# Changing a minibinder against an archaeal alanine–tRNA ligase

The binder covers a surface of archaeal alanine–tRNA ligase where a helix lies beside strands and loops. The helix offers small side chains flanked by arginines, while the strands and loops present an isoleucine among mostly polar groups. All structures here are modeled, and every effect on binding is a prediction drawn from them, not a measurement.

Target sequence: MHLRTSGGGSGGAVERDGVRYIILEGSGDLRNLQGMAAELTRDASQPTVAVLGSRDDGGKLLVSLTEDSLASERHEASEVLSAISGHIGGSGGGSPTIAQGGGSNPDGLDAALAAARTHLGLD

Starting binder, 83 residues: SMMKSVNELIDIAKENIEDPTSFLALKDFKYLKKLIIEYYENGKDEDIKEKIIKQVYAVLDFLGDDYPEENKLLKEILEEVES

Backbone model:
């Protein structure tokens, strides 16, 4: 499965200074987001920051960073989550490399993902 | 001991590494082990104790009900650090 569109412009990936950033809405529950995050961040030769959200089971957010890489040197997953979880009326927690949360306002998901782009310096 | 429990958590996650949740949880268990080492190296510092407690609750939430062996070990860590 391709996670980015070629030539389309609106794809899920941005590369900056050796780190791939994937900020997108997935589907399903947190378990589904975990599966996506593991696939996206598993390869240490492709440092990745993944910020995934869903509104299918309430507002859900998951942030995963490729361990032992430029992604985890540059960012902390729990800090990213803290910066954005308020948009879905929620909270969460985790470690520097994996964090998740949920909230009562799934309609805020688009705002949360936009805030992630701003927090990560991608705007 | 907390060290015995967290090392067992790491071993379990490595044995189940093909499971996406276990792969991600391994990151949490390694971080928890780092906090536990720092706790003992810094005279059972109260700020590090609080970080361990927060991390255990976060990992219990991350894993959910489908990981009963891991949840038991996490609860043992919680009981020991709070005793």
């Amino acid at each position: 499965m391709h996670l980015r569109t070629s030539g389309g412009g609106s794809g899920g990936a941005v590369e900056r200074d050796g780190v791939r950033y994937i900020i997108l809405e997935g589907s399903g529950d947190l378990r589904n987001l975990q599966g996506m995050a593991a696939e996206l961040t598993r390869d240490a030769s492709q440092p990745t920051v993944a910020v995934l959200g869903s509104r299918d089971d309430g507002g859900k957010l998951l942030v995963s960073l490729t361990e032992d890489s430029l992604a985890s040197e540059r960012h902390e997953a729990s800090e990213v989550l803290s910066a954005i979880s308020g948009h879905i009326g929620g909270s969460g927690g985790g470690s520097p490399t994996i964090a998740q949360g949920g909230g009562s306002n799934p309609d805020g998901l688009d705002a949360a993902l936009a805030a992630a782009r701003t927090h990560l310096g991608l705007d | 001991s907390m060290m015995k429990s967290v090392n067992e958590l790491i071993d379990i996650a490595k044995e189940n590494i093909e499971d996406p949740t276990s792969f991600l949880a391994l990151k949490d268990f390694k971080y928890l082990k780092k906090l536990i080492i720092e706790y003992y190296e810094n005279g059972k510092d109260e700020d590090i104790k609080e970080k361990i407690i927060k991390q255990v609750y976060a990992v219990l939430d991350f894993l959910g009900d489908d990981y009963p062996e891991e949840n038991k070990l996490l609860k043992e860590i919680l009981e020991e650090v709070e005793s």

The binder's second helix supplies most of the contacts, helped by its third helix and the following loop. Every change is made in the binder, and each trial is compared with the best design so far, initially the starting sequence.

## Trial 1: threonine 21 to glycine, leucine 24 to lysine, leucine 63 to valine

Predicted binding is much weaker, with no reliable bound arrangement. Originally, Thr21 hydrogen-bonds to target Arg31 and Gln34, Leu24 rests against target Gln34, Ala38 and Ile98, and the Leu63 backbone bonds to Arg31. Losing a hydroxyl while putting charge into a largely nonpolar contact may explain the result.

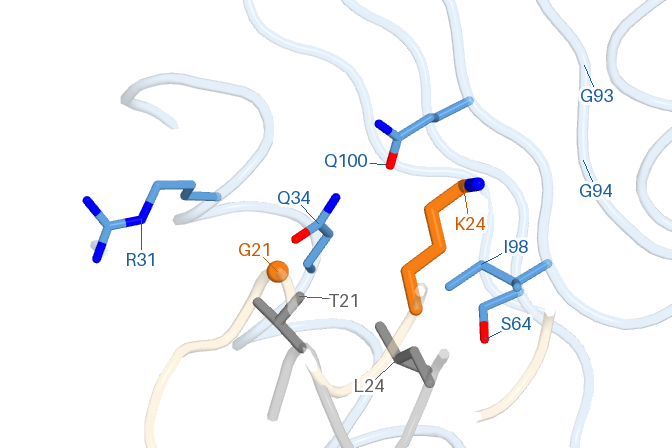
Leucine 24 to lysine and threonine 21 to glycine near target Arg31, Gln34 and Ile98, with old side chains gray, new ones orange and target residues blue. Throughout, dashed lines are the polar contacts of just the one model drawn; only those that persist from model to model count as bonds in the text.

## Trial 2: aspartate 28 to glutamate, lysine 30 to leucine

This pair is predicted to destabilize the complex. Glu28 keeps the hydrogen bond to target Ser95 and also reaches target Ile98. Leu30, however, only grazes target Glu67, and the loss of lysine's salt bridge there is a plausible cost.

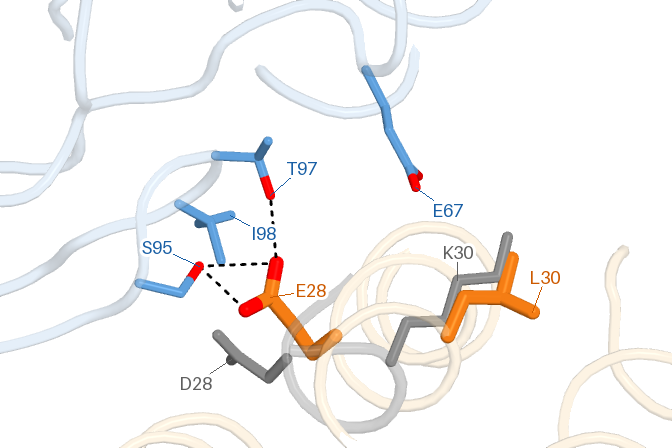
Aspartate 28 to glutamate and lysine 30 to leucine near target Glu67, Ser95 and Ile98.

## Trial 3: isoleucine 17 to serine, aspartate 28 to asparagine, phenylalanine 62 to methionine

Predicted affinity is higher, and this becomes the best design so far. Loop position 17 still only brushes target Arg42, and Asn28 retains the bond to target Ser95. Met62 gives up phenylalanine's packing against target Gln34 and Ile98, but still contacts Gln100, and its backbone now bonds to Arg31 as well as Gln34. Binder Thr21 loses its own bond to Arg31. Flexible methionine may let the backbone settle better, though no change is tested alone.

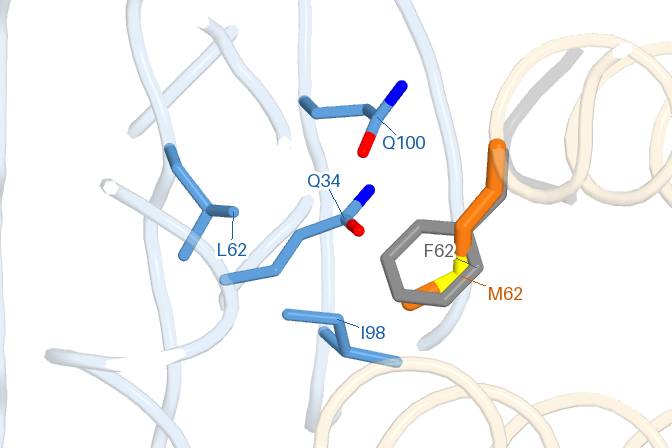
Phenylalanine 62 to methionine beside target Gln34, Ile98 and Gln100.

## Trial 4: aspartate 61 to tyrosine, methionine 62 to glutamate, leucine 63 to glutamate

Predicted affinity is far lower, and the binder has no dependable placement. This stretch of the third helix had hydrogen-bonded to target Gln100 through Asp61, and to Arg31 and Gln34 through its backbone. Replacing adjacent hydrophobic residues with acids may unsettle it.

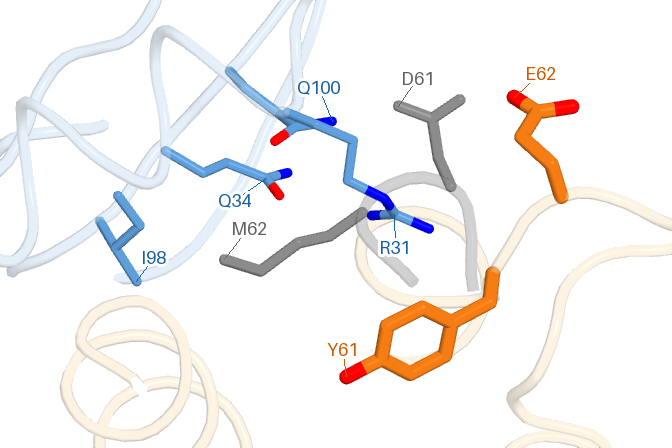
Methionine 62 to glutamate and aspartate 61 to tyrosine, overlaid on the earlier pose near target Arg31, Gln34 and Gln100.

## Trial 5: proline 20 to asparagine, lysine 27 to valine, asparagine 28 to serine

These changes are predicted to destabilize the complex severely, leaving its geometry uncertain. Pro20 had rested on target Gly35, and Asn28 had bonded to target Ser95. Lys27 had hydrogen-bonded to target Ser64 and the Leu65 backbone while lying against Glu67, Thr97 and Ile98. Valine has neither the reach nor the amino group for that role.

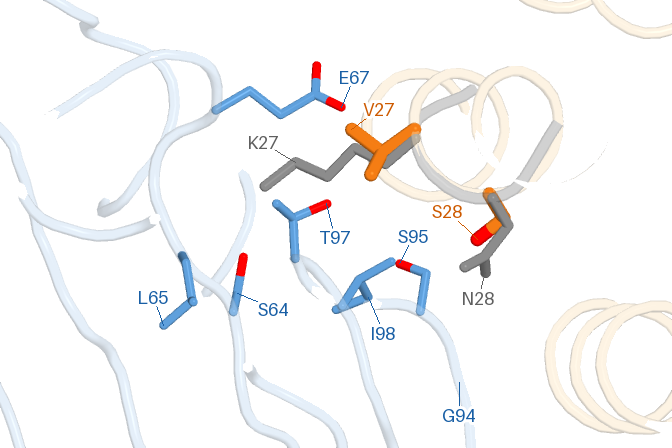
Lysine 27 to valine and asparagine 28 to serine, overlaid on the earlier pose near target Ser64, Leu65 and Ser95.

## Trial 6: phenylalanine 23 to isoleucine, lysine 27 to glycine, alanine 58 to glycine

Predicted binding is far weaker, and no convincing complex emerges. The changes remove the Phe23 ring from target Ala38 and Arg42, the Lys27 side chain, and the Ala58 methyl near target Gly93 and Gly94. Glycine may also loosen both helices.

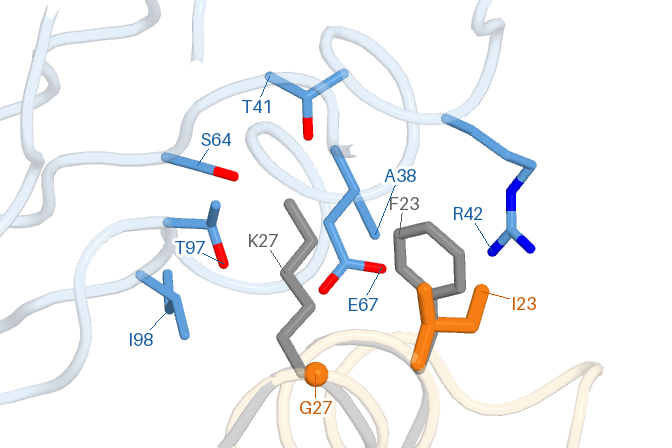
Lysine 27 to glycine and phenylalanine 23 to isoleucine, overlaid on the earlier pose near target Ala38, Arg42 and Ser64.

## Trial 7: proline 20 to methionine, phenylalanine 23 to tryptophan, tyrosine 31 to isoleucine

Predicted affinity is much lower, with no settled binding mode. Larger side chains at 20 and 23 may crowd the target helix around Gly35 and Ala38, while isoleucine lacks the ring that Tyr31 laid against target Ser95 and Pro96.

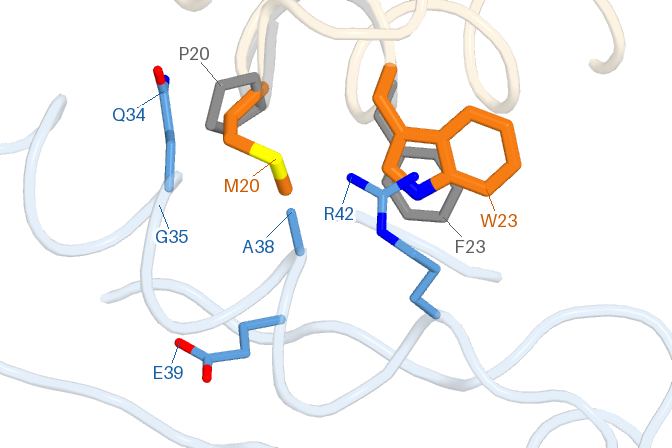
Proline 20 to methionine and phenylalanine 23 to tryptophan, overlaid on the earlier pose near target Gly35, Ala38 and Arg42.

## Trial 8: leucine 24 to lysine, lysine 27 to asparagine

The pair is predicted to destabilize the complex greatly, and the binder's position is unresolved. Both original residues touched target Ile98. Lys24 brings charge to that nonpolar contact, and Asn27 is probably too short to reach target Ser64 and Leu65.

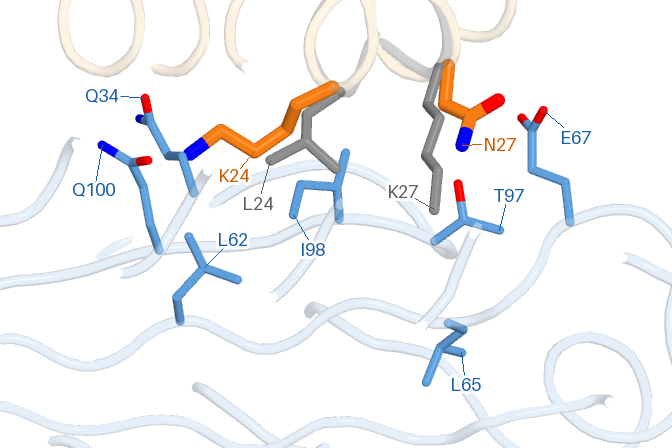
Lysine 27 to asparagine and leucine 24 to lysine, overlaid on the earlier pose near target Gln34, Leu65 and Ile98.

## Trial 9: lysine 27 to tyrosine, tyrosine 31 to glycine, aspartate 61 to tyrosine

Here predicted binding is much weaker, without a trustworthy arrangement. A rigid ring probably cannot follow the path of Lys27 toward target Ser64. Gly31 offers target Pro96 no side chain, and Tyr61 replaces the carboxylate that bonded to target Gln100.

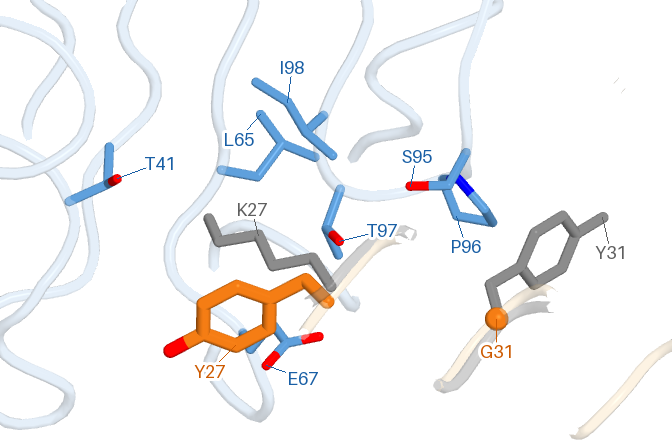
Lysine 27 to tyrosine and tyrosine 31 to glycine, overlaid on the earlier pose near target Leu65, Ser95 and Pro96.

## Trial 10: leucine 24 to glutamine, asparagine 28 to lysine, methionine 62 to phenylalanine

Predicted affinity is sharply lower, and the model finds no secure fit. The starting design accommodates Phe62, so suspicion falls on polar Gln24 facing target Ala38 and Ile98, or on long, charged Lys28 facing target Ser95.

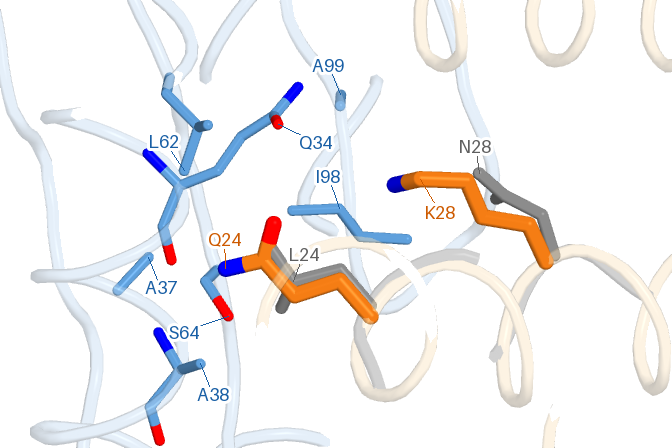
Leucine 24 to glutamine and asparagine 28 to lysine, overlaid on the earlier pose near target Gln34, Ala38 and Ile98.

## Trial 11: asparagine 28 to glutamine, aspartate 61 to histidine

Predicted binding is about the same, so neither change is kept. Gln28 trades the bond to target Ser95 for packing against Ile98, and His61 only skims target Gln100. Bonds from binder Lys27 to target Ser64 and from the Met62 backbone to target Gln34 also disappear. The contacts do not explain why this costs so little.

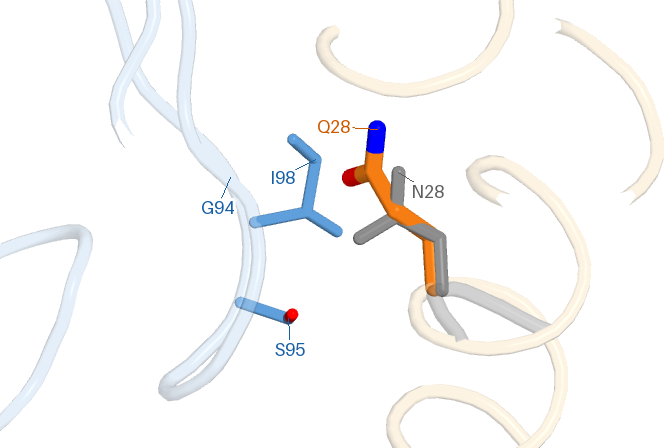
Asparagine 28 to glutamine near target Gly94, Ser95 and Ile98.

## Trial 12: lysine 30 to arginine, alanine 58 to lysine

Predicted affinity is far lower, with no well-defined complex. In the best design so far, Lys30 makes only marginal contact with target Glu67, as does Ala58 with target Gly93 and Gly94. Arginine preserves the charge at 30, so crowding by Lys58 seems the likelier cause.

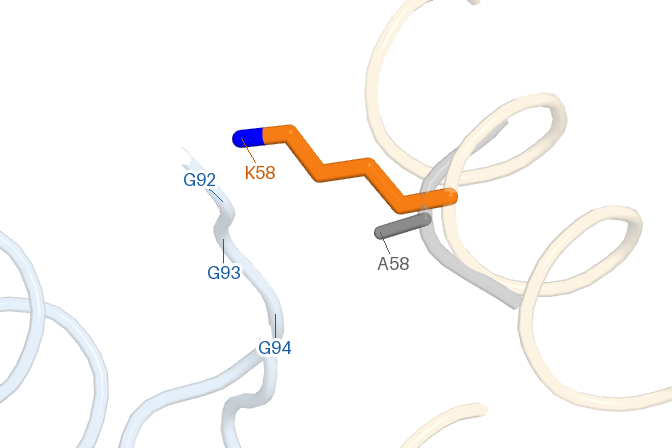
Alanine 58 to lysine beside target Gly92, Gly93 and Gly94.

## Trial 13: tyrosine 31 to aspartate, aspartate 66 to asparagine

These changes are predicted to destabilize the complex strongly, leaving no credible placement. Asp31 cannot cover target Ser95 and Pro96 as the tyrosine ring did, and neutral Asn66 cannot form the salt bridge from the binder's loop to target Arg31. Either loss could matter.

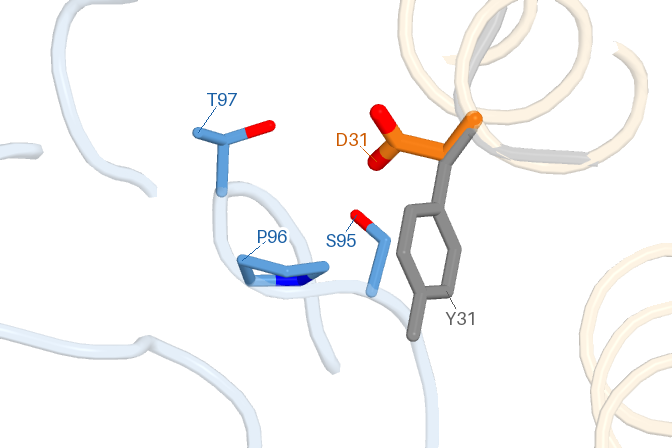
Tyrosine 31 to aspartate, overlaid on the earlier pose near target Ser95, Pro96 and Thr97.

## Trial 14: lysine 30 to leucine, aspartate 61 to leucine, leucine 63 to phenylalanine

Predicted binding is weaker. Leu30 has no lasting target contact, Leu61 cannot hydrogen-bond to target Gln100, and Phe63 keeps the backbone bond to target Arg31. Binder Thr21 and Gln55 gain bonds to Arg31 and the target Gly94 backbone, respectively, while Asn28 loses its bond to Ser95. The polar losses may outweigh the gains.

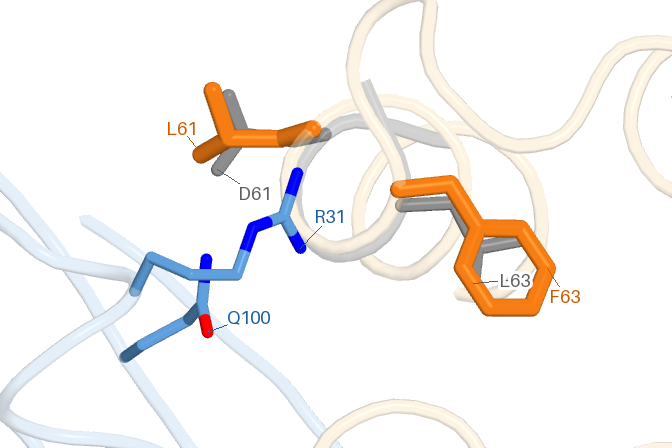
Leucine 63 to phenylalanine and aspartate 61 to leucine near target Arg31 and Gln100.

## Trial 15: phenylalanine 23 to isoleucine, lysine 27 to arginine

Predicted affinity is essentially unchanged, and the pair is not carried forward. Arg27 keeps lysine's hydrogen bonds and adds others to target Thr41 and the Thr97 backbone. Ile23 loses target Arg42 and scarcely reaches Ala38, so the effects may cancel.

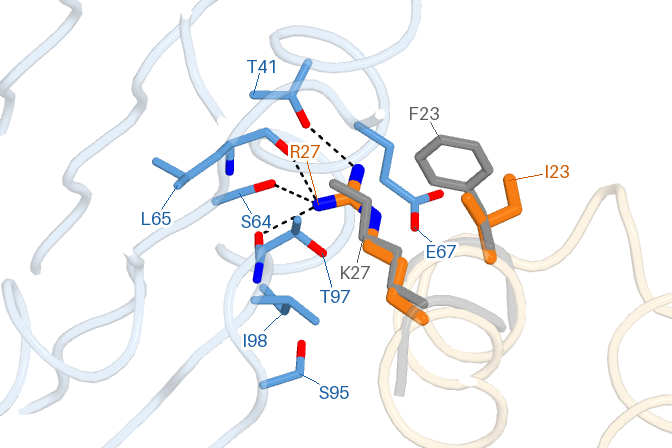
Lysine 27 to arginine and phenylalanine 23 to isoleucine near target Thr41, Ser64, Leu65 and Thr97.

## Trial 16: leucine 63 to tyrosine, lysine 75 to glutamate

This pair is predicted to stabilize the complex, and both changes are kept. Tyr63 retains the backbone bond to target Arg31, while position 75, in the fourth helix, makes no persistent target contact before or after. Binder Thr21 now nestles against target Gln34 and Gln55 bonds to the target Gly94 backbone, but Asn28 loses its bond to Ser95. The benefit may be indirect, and cannot be assigned to either change.

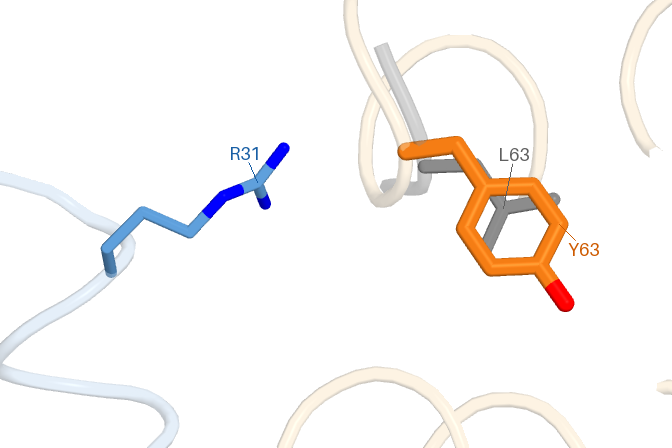
Leucine 63 to tyrosine beside target Arg31.

## The resulting design

The best design overall combines the changes from trials 3 and 16. Its interface is modeled with confidence, and its predicted binding is stronger than that of the starting design.

Final binder: SMMKSVNELIDIAKENSEDPTSFLALKNFKYLKKLIIEYYENGKDEDIKEKIIKQVYAVLDMYGDDYPEENKLLEEILEEVES

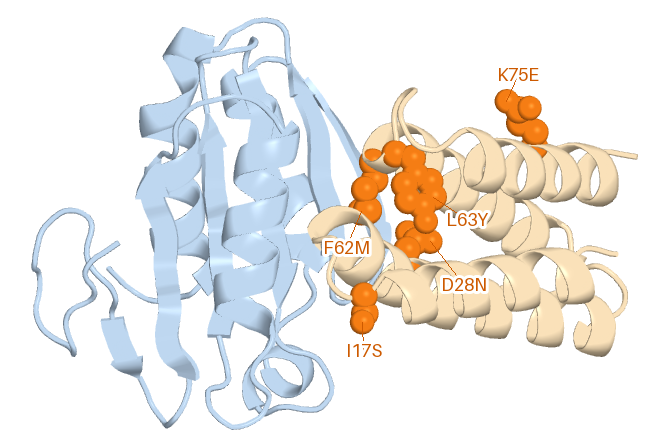
The final complex, with the target pale blue, the binder pale orange and side chains that differ from the start as orange spheres.

## What this target wants from a binder

Because changes always come in groups, individual preferences are inferences. On the binder's second helix, the predictions favor compact Pro20 against target Gly35, a hydroxyl at 21 for Gln34, and hydrophobic Leu24 over Ala38 and Ile98. Position 27 suits a long, positive hydrogen-bond donor, lysine or arginine, reaching target Ser64 and Leu65. Aromatic rings fit at 23 and 31, and Lys30 pairs with target Glu67.

Further along the binder, the predictions favor a small residue at 58, a polar partner for target Gln100 at 61, and methionine and tyrosine at 62 and 63, whose backbones bond to target Arg31. Asp66 supplies that arginine's counter-charge.

The changes to avoid are those found in designs with weaker predicted binding: polar residues at 24, short or aromatic ones at 27, leucine at 30, loss of the ring at 31, lysine at 58, and acids at 62 and 63.